# An antibody Fv against Veillonella HsxD

We start with an antibody Fv, made of heavy-chain (HC) and light-chain (LC) variable domains, modelled against the His-Xaa-Ser system protein HsxD from Veillonella. Nothing here is measured; every structure and binding effect is a computational prediction.

The target: MANYFIRKENDFVYFVELKKEFYEPKAVMYAANMFTDQCYIKIDEVDFDTVGVWFKLKLEADKDKLERLLGDFCNEALKKQVQIDLDDRFGKLREIIYHKAFDKAGGID

The starting design: VH: EVQLVESGGGLVQPGGSLRLSCAASGFIFGRYWMDWVRQAPGKGLEWVADVYPRSGLTIYNQRFKGRFTLSVDRSKNTLYLQMNSLRAEDTAVYYCARRSRWSPVLAYWGQGTLVTVSS VL: DIQMTQSPSSLSASVGDRVTITCKASQDISDFLAWYQQKPGKAPKLLIYSADRLMTGVPSRFSGSGSGTDFTLTISSLQPEDFATYYCQQVYSDSLTFGQGTKVEIK

Computed backbone of the complex, before any changes:
Amino acid sequence: MANYFIRKENDFVYFVELKKEFYEPKAVMYAANMFTDQCYIKIDEVDFDTVGVWFKLKLEADKDKLERLLGDFCNEALKKQVQIDLDDRFGKLREIIYHKAFDKAGGID
Amino acid sequence: EVQLVESGGGLVQPGGSLRLSCAASGFIFGRYWMDWVRQAPGKGLEWVADVYPRSGLTIYNQRFKGRFTLSVDRSKNTLYLQMNSLRAEDTAVYYCARRSRWSPVLAYWGQGTLVTVSS
Amino acid sequence: DIQMTQSPSSLSASVGDRVTITCKASQDISDFLAWYQQKPGKAPKLLIYSADRLMTGVPSRFSGSGSGTDFTLTISSLQPEDFATYYCQQVYSDSLTFGQGTKVEIK
Repeated sequence: MANYFIRKENDFVYFVELKKEFYEPKAVMYAANMFTDQCYIKIDEVDFDTVGVWFKLKLEADKDKLERLLGDFCNEALKKQVQIDLDDRFGKLREIIYHKAFDKAGGID
Repeated sequence: EVQLVESGGGLVQPGGSLRLSCAASGFIFGRYWMDWVRQAPGKGLEWVADVYPRSGLTIYNQRFKGRFTLSVDRSKNTLYLQMNSLRAEDTAVYYCARRSRWSPVLAYWGQGTLVTVSS
Repeated sequence: DIQMTQSPSSLSASVGDRVTITCKASQDISDFLAWYQQKPGKAPKLLIYSADRLMTGVPSRFSGSGSGTDFTLTISSLQPEDFATYYCQQVYSDSLTFGQGTKVEIK
């Protein structure tokens, strides 16, 4: 189902690449929001097929938990995407403006 | 691998009808907006219509004044374009295209099928 | 409908030249603009989306710029494989429209 890659940039900053084919913007945004109390989060496009999510811990003392937190994030993104895929209301919406807003909403540029 | 294969083009007389097909594979049909785009010989690209196959929601280019109808068969992963009351100016290559979930652009295109309207 | 006007309609250029193609929208479309390349007998190929983002595999000599109503496609050093017709397309509204196309020919 999910195809993602986790990369450690340093002890306090991790980066997750998600394949856009498996995740819609709404799923990534909902999952990221679940961790904003623990991390500064940046969402940006890597390329046409890939979105990146950067996690920087707010508290350096929590670095032991970062790998588990990233696993939890990926699981939440997957869970939300499955919910979207099953919900006819989400599948019926035409979201051109929404897709563009999400592409830029990670505070990037 | 995303594949879109158009078929059903051919020679038809003015006033006639023709149904084009687009067989889709390599992705979950129904979760992507799909489009028909045409191109008359030596001319530019013209958007015809799009559909979200799961809901059947369809939007048409009004220039065709209801002569064209887009439909789907989700059991066959196939998109159809029914063209009625054909005119010489409908002569074109008709392309099927698929959008991404993240951007409304036409990222994947079929090879096209030629429709010729001539007496 | 949002009208998309490309300029020029055709141009002649030599390998190595810098080529600039413009596209003007009849209303503000933010950055909801795509550029396509088409070679004779082939389907169009998406080059640029969101006005300035390159598709995977598109050479870095291609770039896009602009927002609002005025957009530009630039080829910094024209190569033999770049002789083609280029189309802009607005993807802002529900009724999609293409520019008329710009044919880039060998001089």

Numbering is sequential along each chain. HC CDR3 sits centrally, with Trp102 nestled among target residues Lys20, Tyr23, Glu24, Pro25, Val28 and Val51. Both chains surround the target's Phe48, while HC Asp50 and LC Asp94 pair with its Arg94. We compare each variant with the baseline, the best design so far.

## HC CDR3 and the neighbouring LC surface

HC Arg99Glu with HC Pro104Tyr is predicted to improve binding. Arg99 sits near the target's like-charged Arg94, whereas Glu99 forms a salt bridge with Lys92. Pro104 touches target Ile96; in the shifted pose, Tyr104 lies along Lys92, Leu93 and Arg94 and hydrogen-bonds to the Leu93 backbone. Charge matching and a larger surface may both contribute. This becomes the baseline.

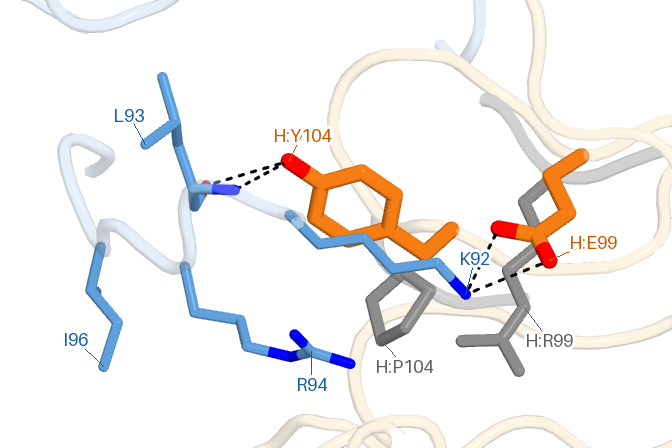
HC Pro104Tyr and Arg99Glu near target Lys92, Leu93, Arg94 and Ile96, with old side chains gray, new ones orange and target residues blue. These views use one predicted model apiece and draw its polar contacts as dashes; some don't hold up in repeat predictions, and the text doesn't count them.

The binder is next changed by LC Phe32Tyr and LC Tyr49Trp. The predicted result is weaker binding. In CDR1, Tyr32 keeps target Arg94 but loses Ile96. At framework position 49, tryptophan adds contact with target Asp47 but gives up tyrosine's hydrogen bonds to Glu45 and the Phe48 backbone, plausibly a poor trade.

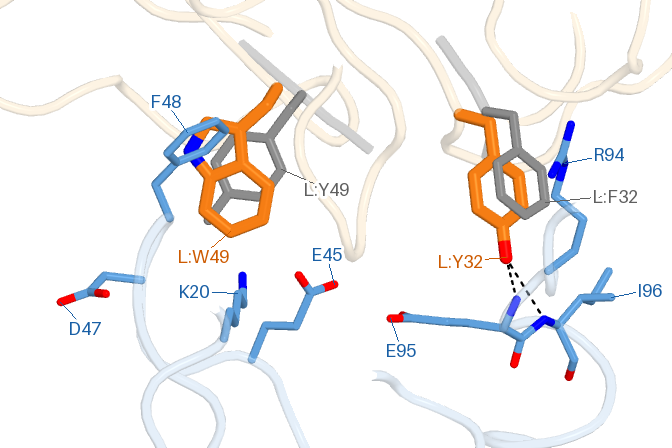
LC Tyr49Trp and Phe32Tyr with target Glu45, Asp47, Phe48, Arg94 and Ile96.

Predicted affinity after HC Arg31His and LC Tyr49Phe stands below the baseline's. In CDR1, His31 drops arginine's salt bridge to target Asp85 and finds no steady partner. Phe49 still rests against Glu45 and Phe48 but lacks the hydroxyl, and both hydrogen bonds disappear. Either loss could matter.

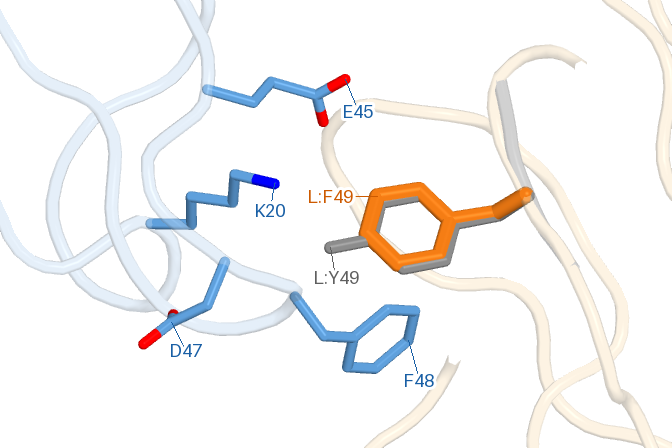
LC Tyr49Phe near target Glu45 and Phe48, with the old binder laid onto the new pose.

With HC Arg31Gly and HC Tyr104Ser, the modelled interaction is weakened. Gly31 also forfeits the bridge to target Asp85. Ser104 only grazes Lys92, apparently too short to reproduce tyrosine's broad contact and its hydrogen bond to Leu93.

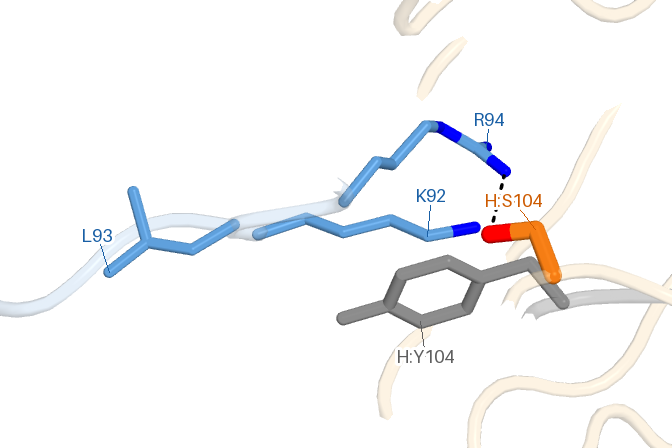
HC Tyr104Ser beside target Lys92, Leu93 and Arg94.

## The CDR1 loops and their surroundings

The variant with HC Arg31Asn, HC Ile59Lys and LC Phe32Tyr is predicted to bind more avidly than the baseline. Asn31 exchanges the bridge to target Asp85 for a hydrogen bond to the Glu21 backbone, and nearby HC Ile28 gains Glu21 and Phe22. Position 59, in CDR2, has no steady contact before or after, and LC Tyr32 again keeps Arg94 but loses Ile96. The new foothold at Glu21 may explain the gain, though no substitution is isolated. We carry all three forward.

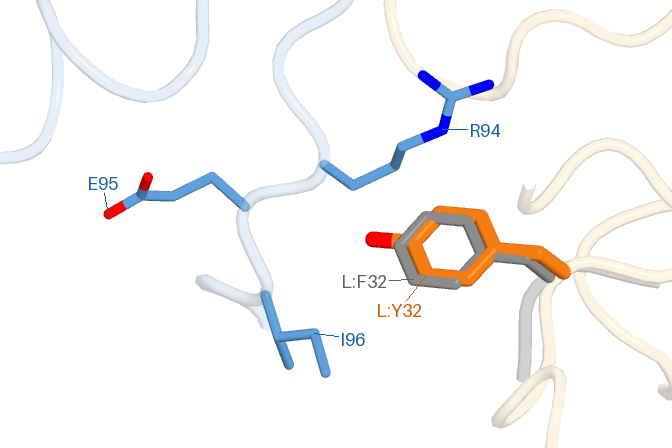
LC Phe32Tyr near target Arg94, Glu95 and Ile96.

For LC Tyr49Trp with LC Tyr92Phe, predicted binding strength shrinks sharply. Trp49 touches target Asp47 and Phe48 but lets go of Glu45, and HC Tyr32 loses its hydrogen bond to Glu21. LC position 92, in CDR3, keeps its backbone hydrogen bond to Arg94, so suspicion falls mainly on the tryptophan.

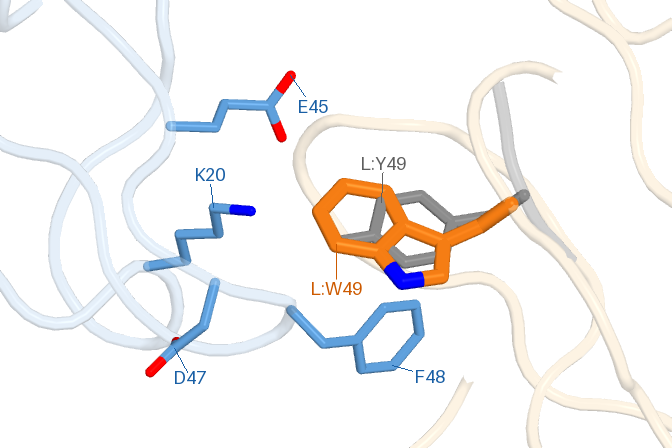
LC Tyr49Trp among target Lys20, Glu45, Asp47 and Phe48.

HC Arg101Pro with HC Tyr104Ala is expected to impair binding severely. In the baseline, Arg101 bridges to target Glu24 and hydrogen-bonds to the Glu21 backbone, while Tyr104 holds Lys92 and Leu93. Proline has no charge and alanine little reach, but this variant cannot be placed reliably, so its contacts are unknown.

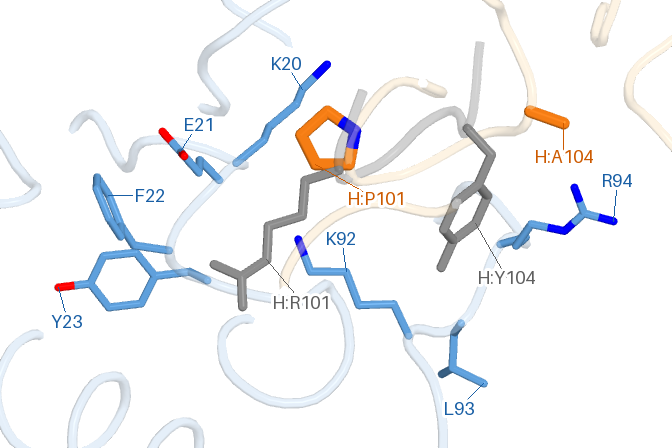
HC Arg101Pro and Tyr104Ala with target Glu21, Lys92, Leu93 and neighbouring residues.

Now the binder is changed by HC Tyr32Asp and LC Asp94Thr. A large impairment is predicted. Tyr32 hydrogen-bonds to target Glu21, whereas the shorter, like-charged aspartate makes no steady contact. The pose shifts, and HC Ile28 and Asn31 also lose their hold on Glu21. In LC CDR3, neutral Thr94 gives up the salt bridge and only brushes target Arg94.

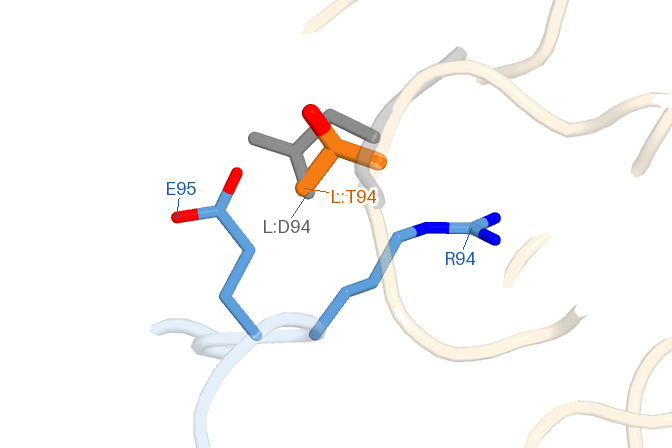
LC Asp94Thr near target Arg94 and Glu95, with the old binder laid onto the new pose.

Computed affinity after HC Gly30Glu and LC Tyr92Phe stands above the baseline's. Position 30, in CDR1, has no steady contact either way, and Phe92 retains the backbone hydrogen bond to target Arg94. HC Tyr104 regains contact with Arg94, but the contacts do little to explain the improvement. Both substitutions join the baseline.

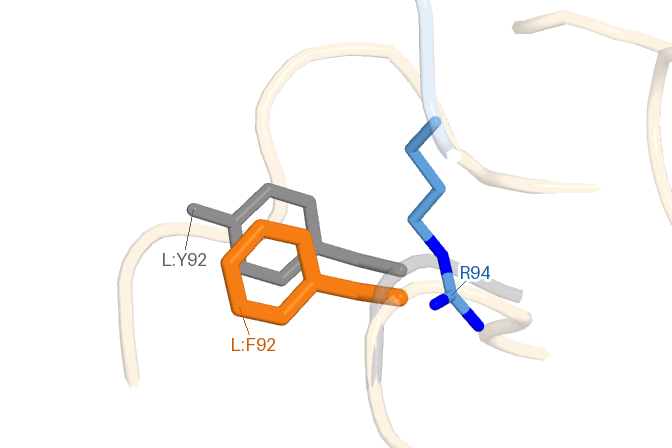
LC Tyr92Phe beside target Arg94.

## Around the target's Arg89 to Arg94 loop and Phe48

With HC Leu57Asp, HC Ser100Gly and LC Asp94Glu, the modelled interaction is roughly preserved. In CDR2, Leu57 rests against target Arg89 and Phe90, while Asp57 merely skims Lys92. Gly100 loses most of serine's contact with Phe48. LC Asp94, by now only lightly touching Lys92 and Arg94, becomes a glutamate with no steady partner. The pose shifts, and new contacts, including HC Asp50 pairing with Arg94 instead of Lys92, may compensate. We keep the baseline.

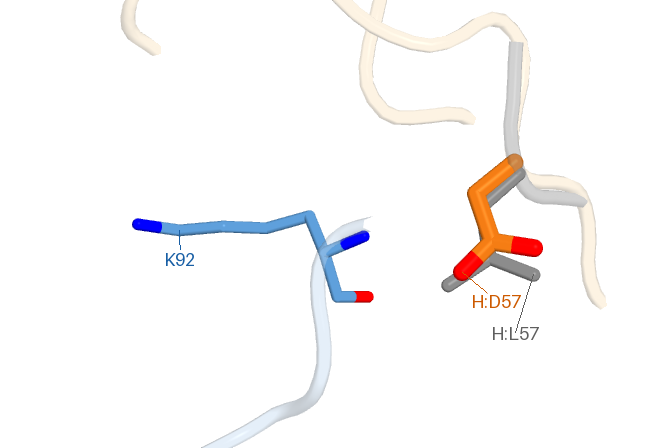
HC Leu57Asp near target Lys92, with the old binder laid onto the new pose.

The variant with LC Tyr49Trp and LC Asp94Glu is expected to bind far less avidly than the baseline. Trp49 touches target Glu45, Asp47 and Phe48 but misses the hydrogen bond to Glu45. The longer Glu94 only grazes Arg94, and the bond from HC Tyr32 to Glu21 disappears again.

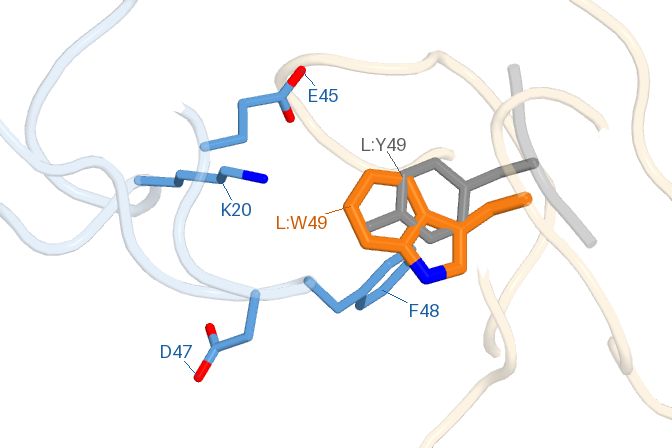
LC Tyr49Trp with target Lys20, Glu45, Asp47 and Phe48.

For HC Leu57Asp with LC Asp94Glu, predicted binding strength falls. Asp57 keeps target Phe90 but loses Arg89, suggesting that leucine's nonpolar surface serves better than an opposite charge. Glu94 stays marginal. This pair holds level when HC Ser100Gly accompanies it, so the glycine seems to offset the cost, perhaps by permitting the shifted pose.

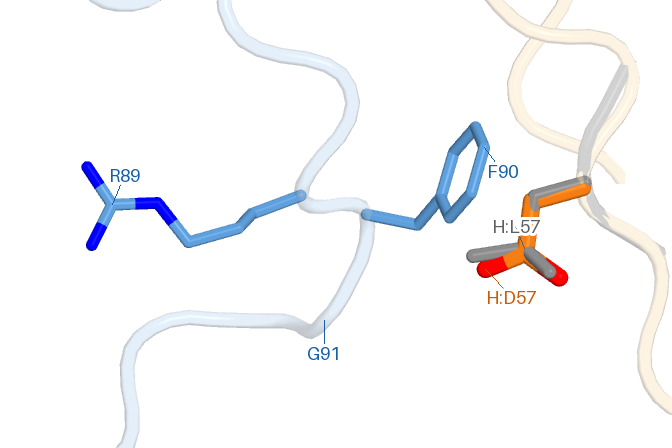
HC Leu57Asp beside target Arg89, Phe90 and Gly91.

HC Leu57Asp with LC Tyr49Trp is predicted to impair binding. Asp57 again retains only target Phe90, and Trp49 again gains Asp47 while losing the hydrogen bond to Glu45. Elsewhere, HC Arg101 loses a salt bridge to Asp85.

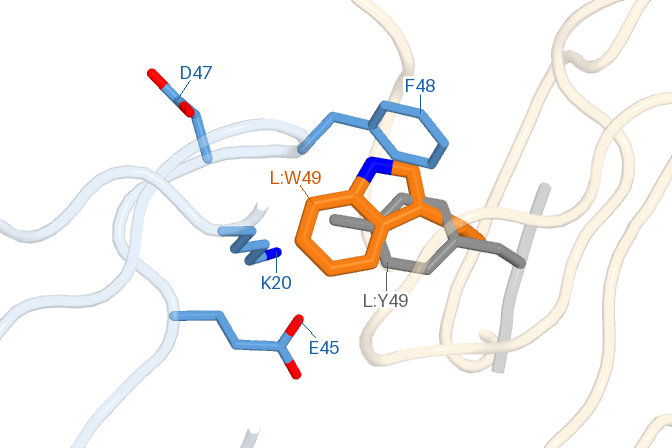
LC Tyr49Trp near target Glu45, Asp47 and Phe48.

The binder is then changed by HC Leu57Asp, LC Tyr49Trp and LC Asp94Glu together. What follows is a large predicted impairment. Asp57 only brushes target Phe90 and Gly91, Glu94 hardly reaches Arg94, and Trp49 still lacks the Glu45 hydrogen bond. Omitting either LC substitution gives a milder loss, so each appears to cost something here, although the contacts do not show why Glu94 should.

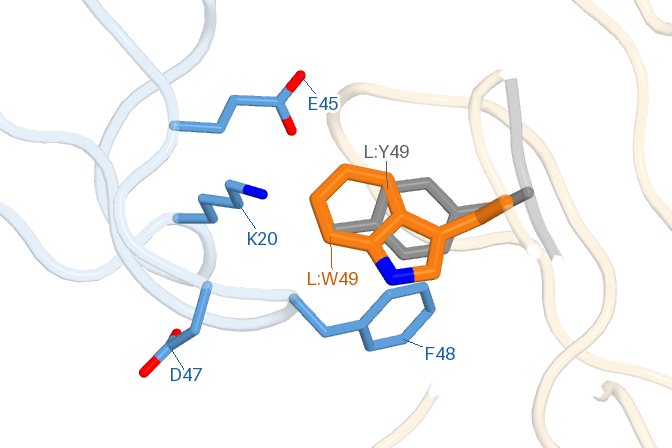
LC Tyr49Trp alongside target Lys20, Glu45, Asp47 and Phe48.

Predicted affinity after HC Leu57Phe, LC Tyr49Arg and LC Asp94Phe stands far below the baseline's. The substitutions put a bulkier group by target Arg89 and Phe90, remove the ring against Phe48, and remove an acid near Lys92 and Arg94. No dependable pose emerges, so we cannot apportion the loss.

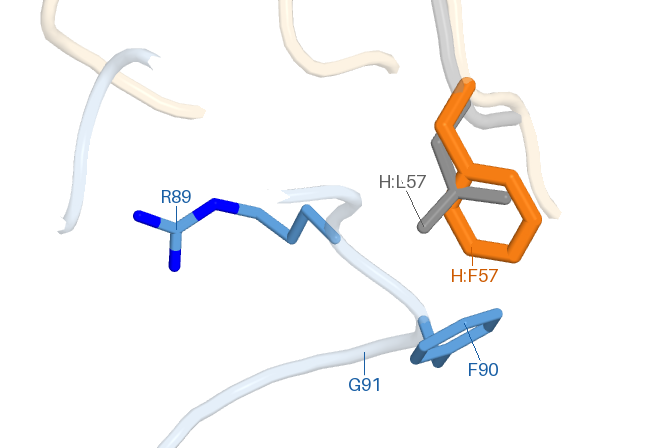
HC Leu57Phe near target Arg89, Phe90 and Gly91, with the variant laid onto the earlier design's pose.

With HC Phe27Tyr and LC Asp94Phe, the modelled interaction is greatly weakened. In the baseline, Phe27 in CDR1 only skims target Glu21, and Asp94 lies lightly against Lys92 and Arg94. The placement is again unreliable. Both Phe94 variants behave this way, hinting that a bulky nonpolar ring suits this basic patch poorly.

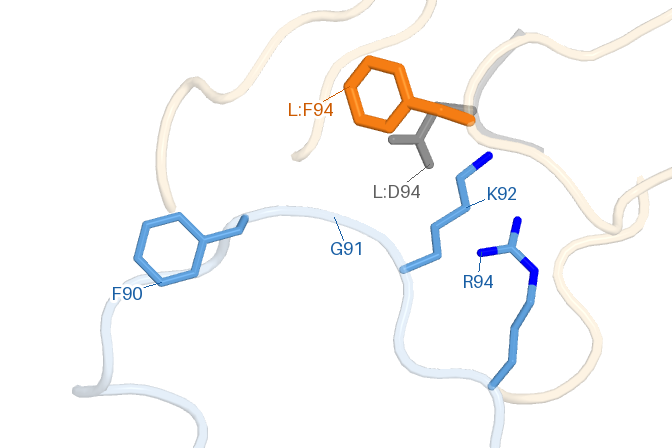
LC Asp94Phe near target Lys92 and Arg94, with the variant laid onto the earlier design's pose.

## The whole interface

The best design carries HC Gly30Glu, Arg31Asn, Ile59Lys, Arg99Glu and Pro104Tyr, with LC Phe32Tyr and Tyr92Phe. It is predicted to bind far better than the starting design, with moderate confidence in the modelled interface.

Its sequences: VH: EVQLVESGGGLVQPGGSLRLSCAASGFIFENYWMDWVRQAPGKGLEWVADVYPRSGLTKYNQRFKGRFTLSVDRSKNTLYLQMNSLRAEDTAVYYCARESRWSYVLAYWGQGTLVTVSS VL: DIQMTQSPSSLSASVGDRVTITCKASQDISDYLAWYQQKPGKAPKLLIYSADRLMTGVPSRFSGSGSGTDFTLTISSLQPEDFATYYCQQVFSDSLTFGQGTKVEIK

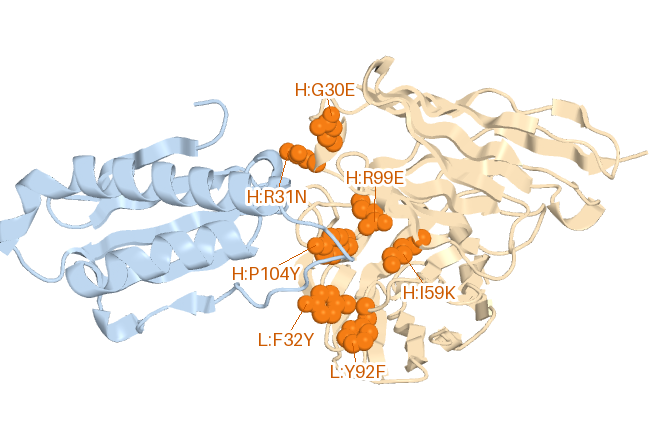
The whole final complex, with the target pale blue, the binder pale orange and side chains that differ from the start as orange spheres.

So what does HsxD want? Allowing that substitutions always come in groups, the predictions favor acids at HC 50 and 99 facing target Lys92, and a large aromatic, Tyr104, along Lys92 to Arg94. The acidic Glu24 and Asp85 call for positive partners, HC Arg101 and Arg54. HC Trp102, never varied, supplies the broad central contact, while HC Ile28, Asn31 and Tyr32 hold Glu21 through packing and hydrogen bonds.

They also favor LC Tyr49, with its ring against target Phe48 and its hydroxyl available to Glu45, nonpolar HC Leu57 against Arg89 and Phe90, and a short acid at LC 94. They argue against replacing LC Tyr49, shrinking HC Tyr104, putting proline at HC 101 or an acid at HC 32, and placing a bulky ring at LC 94.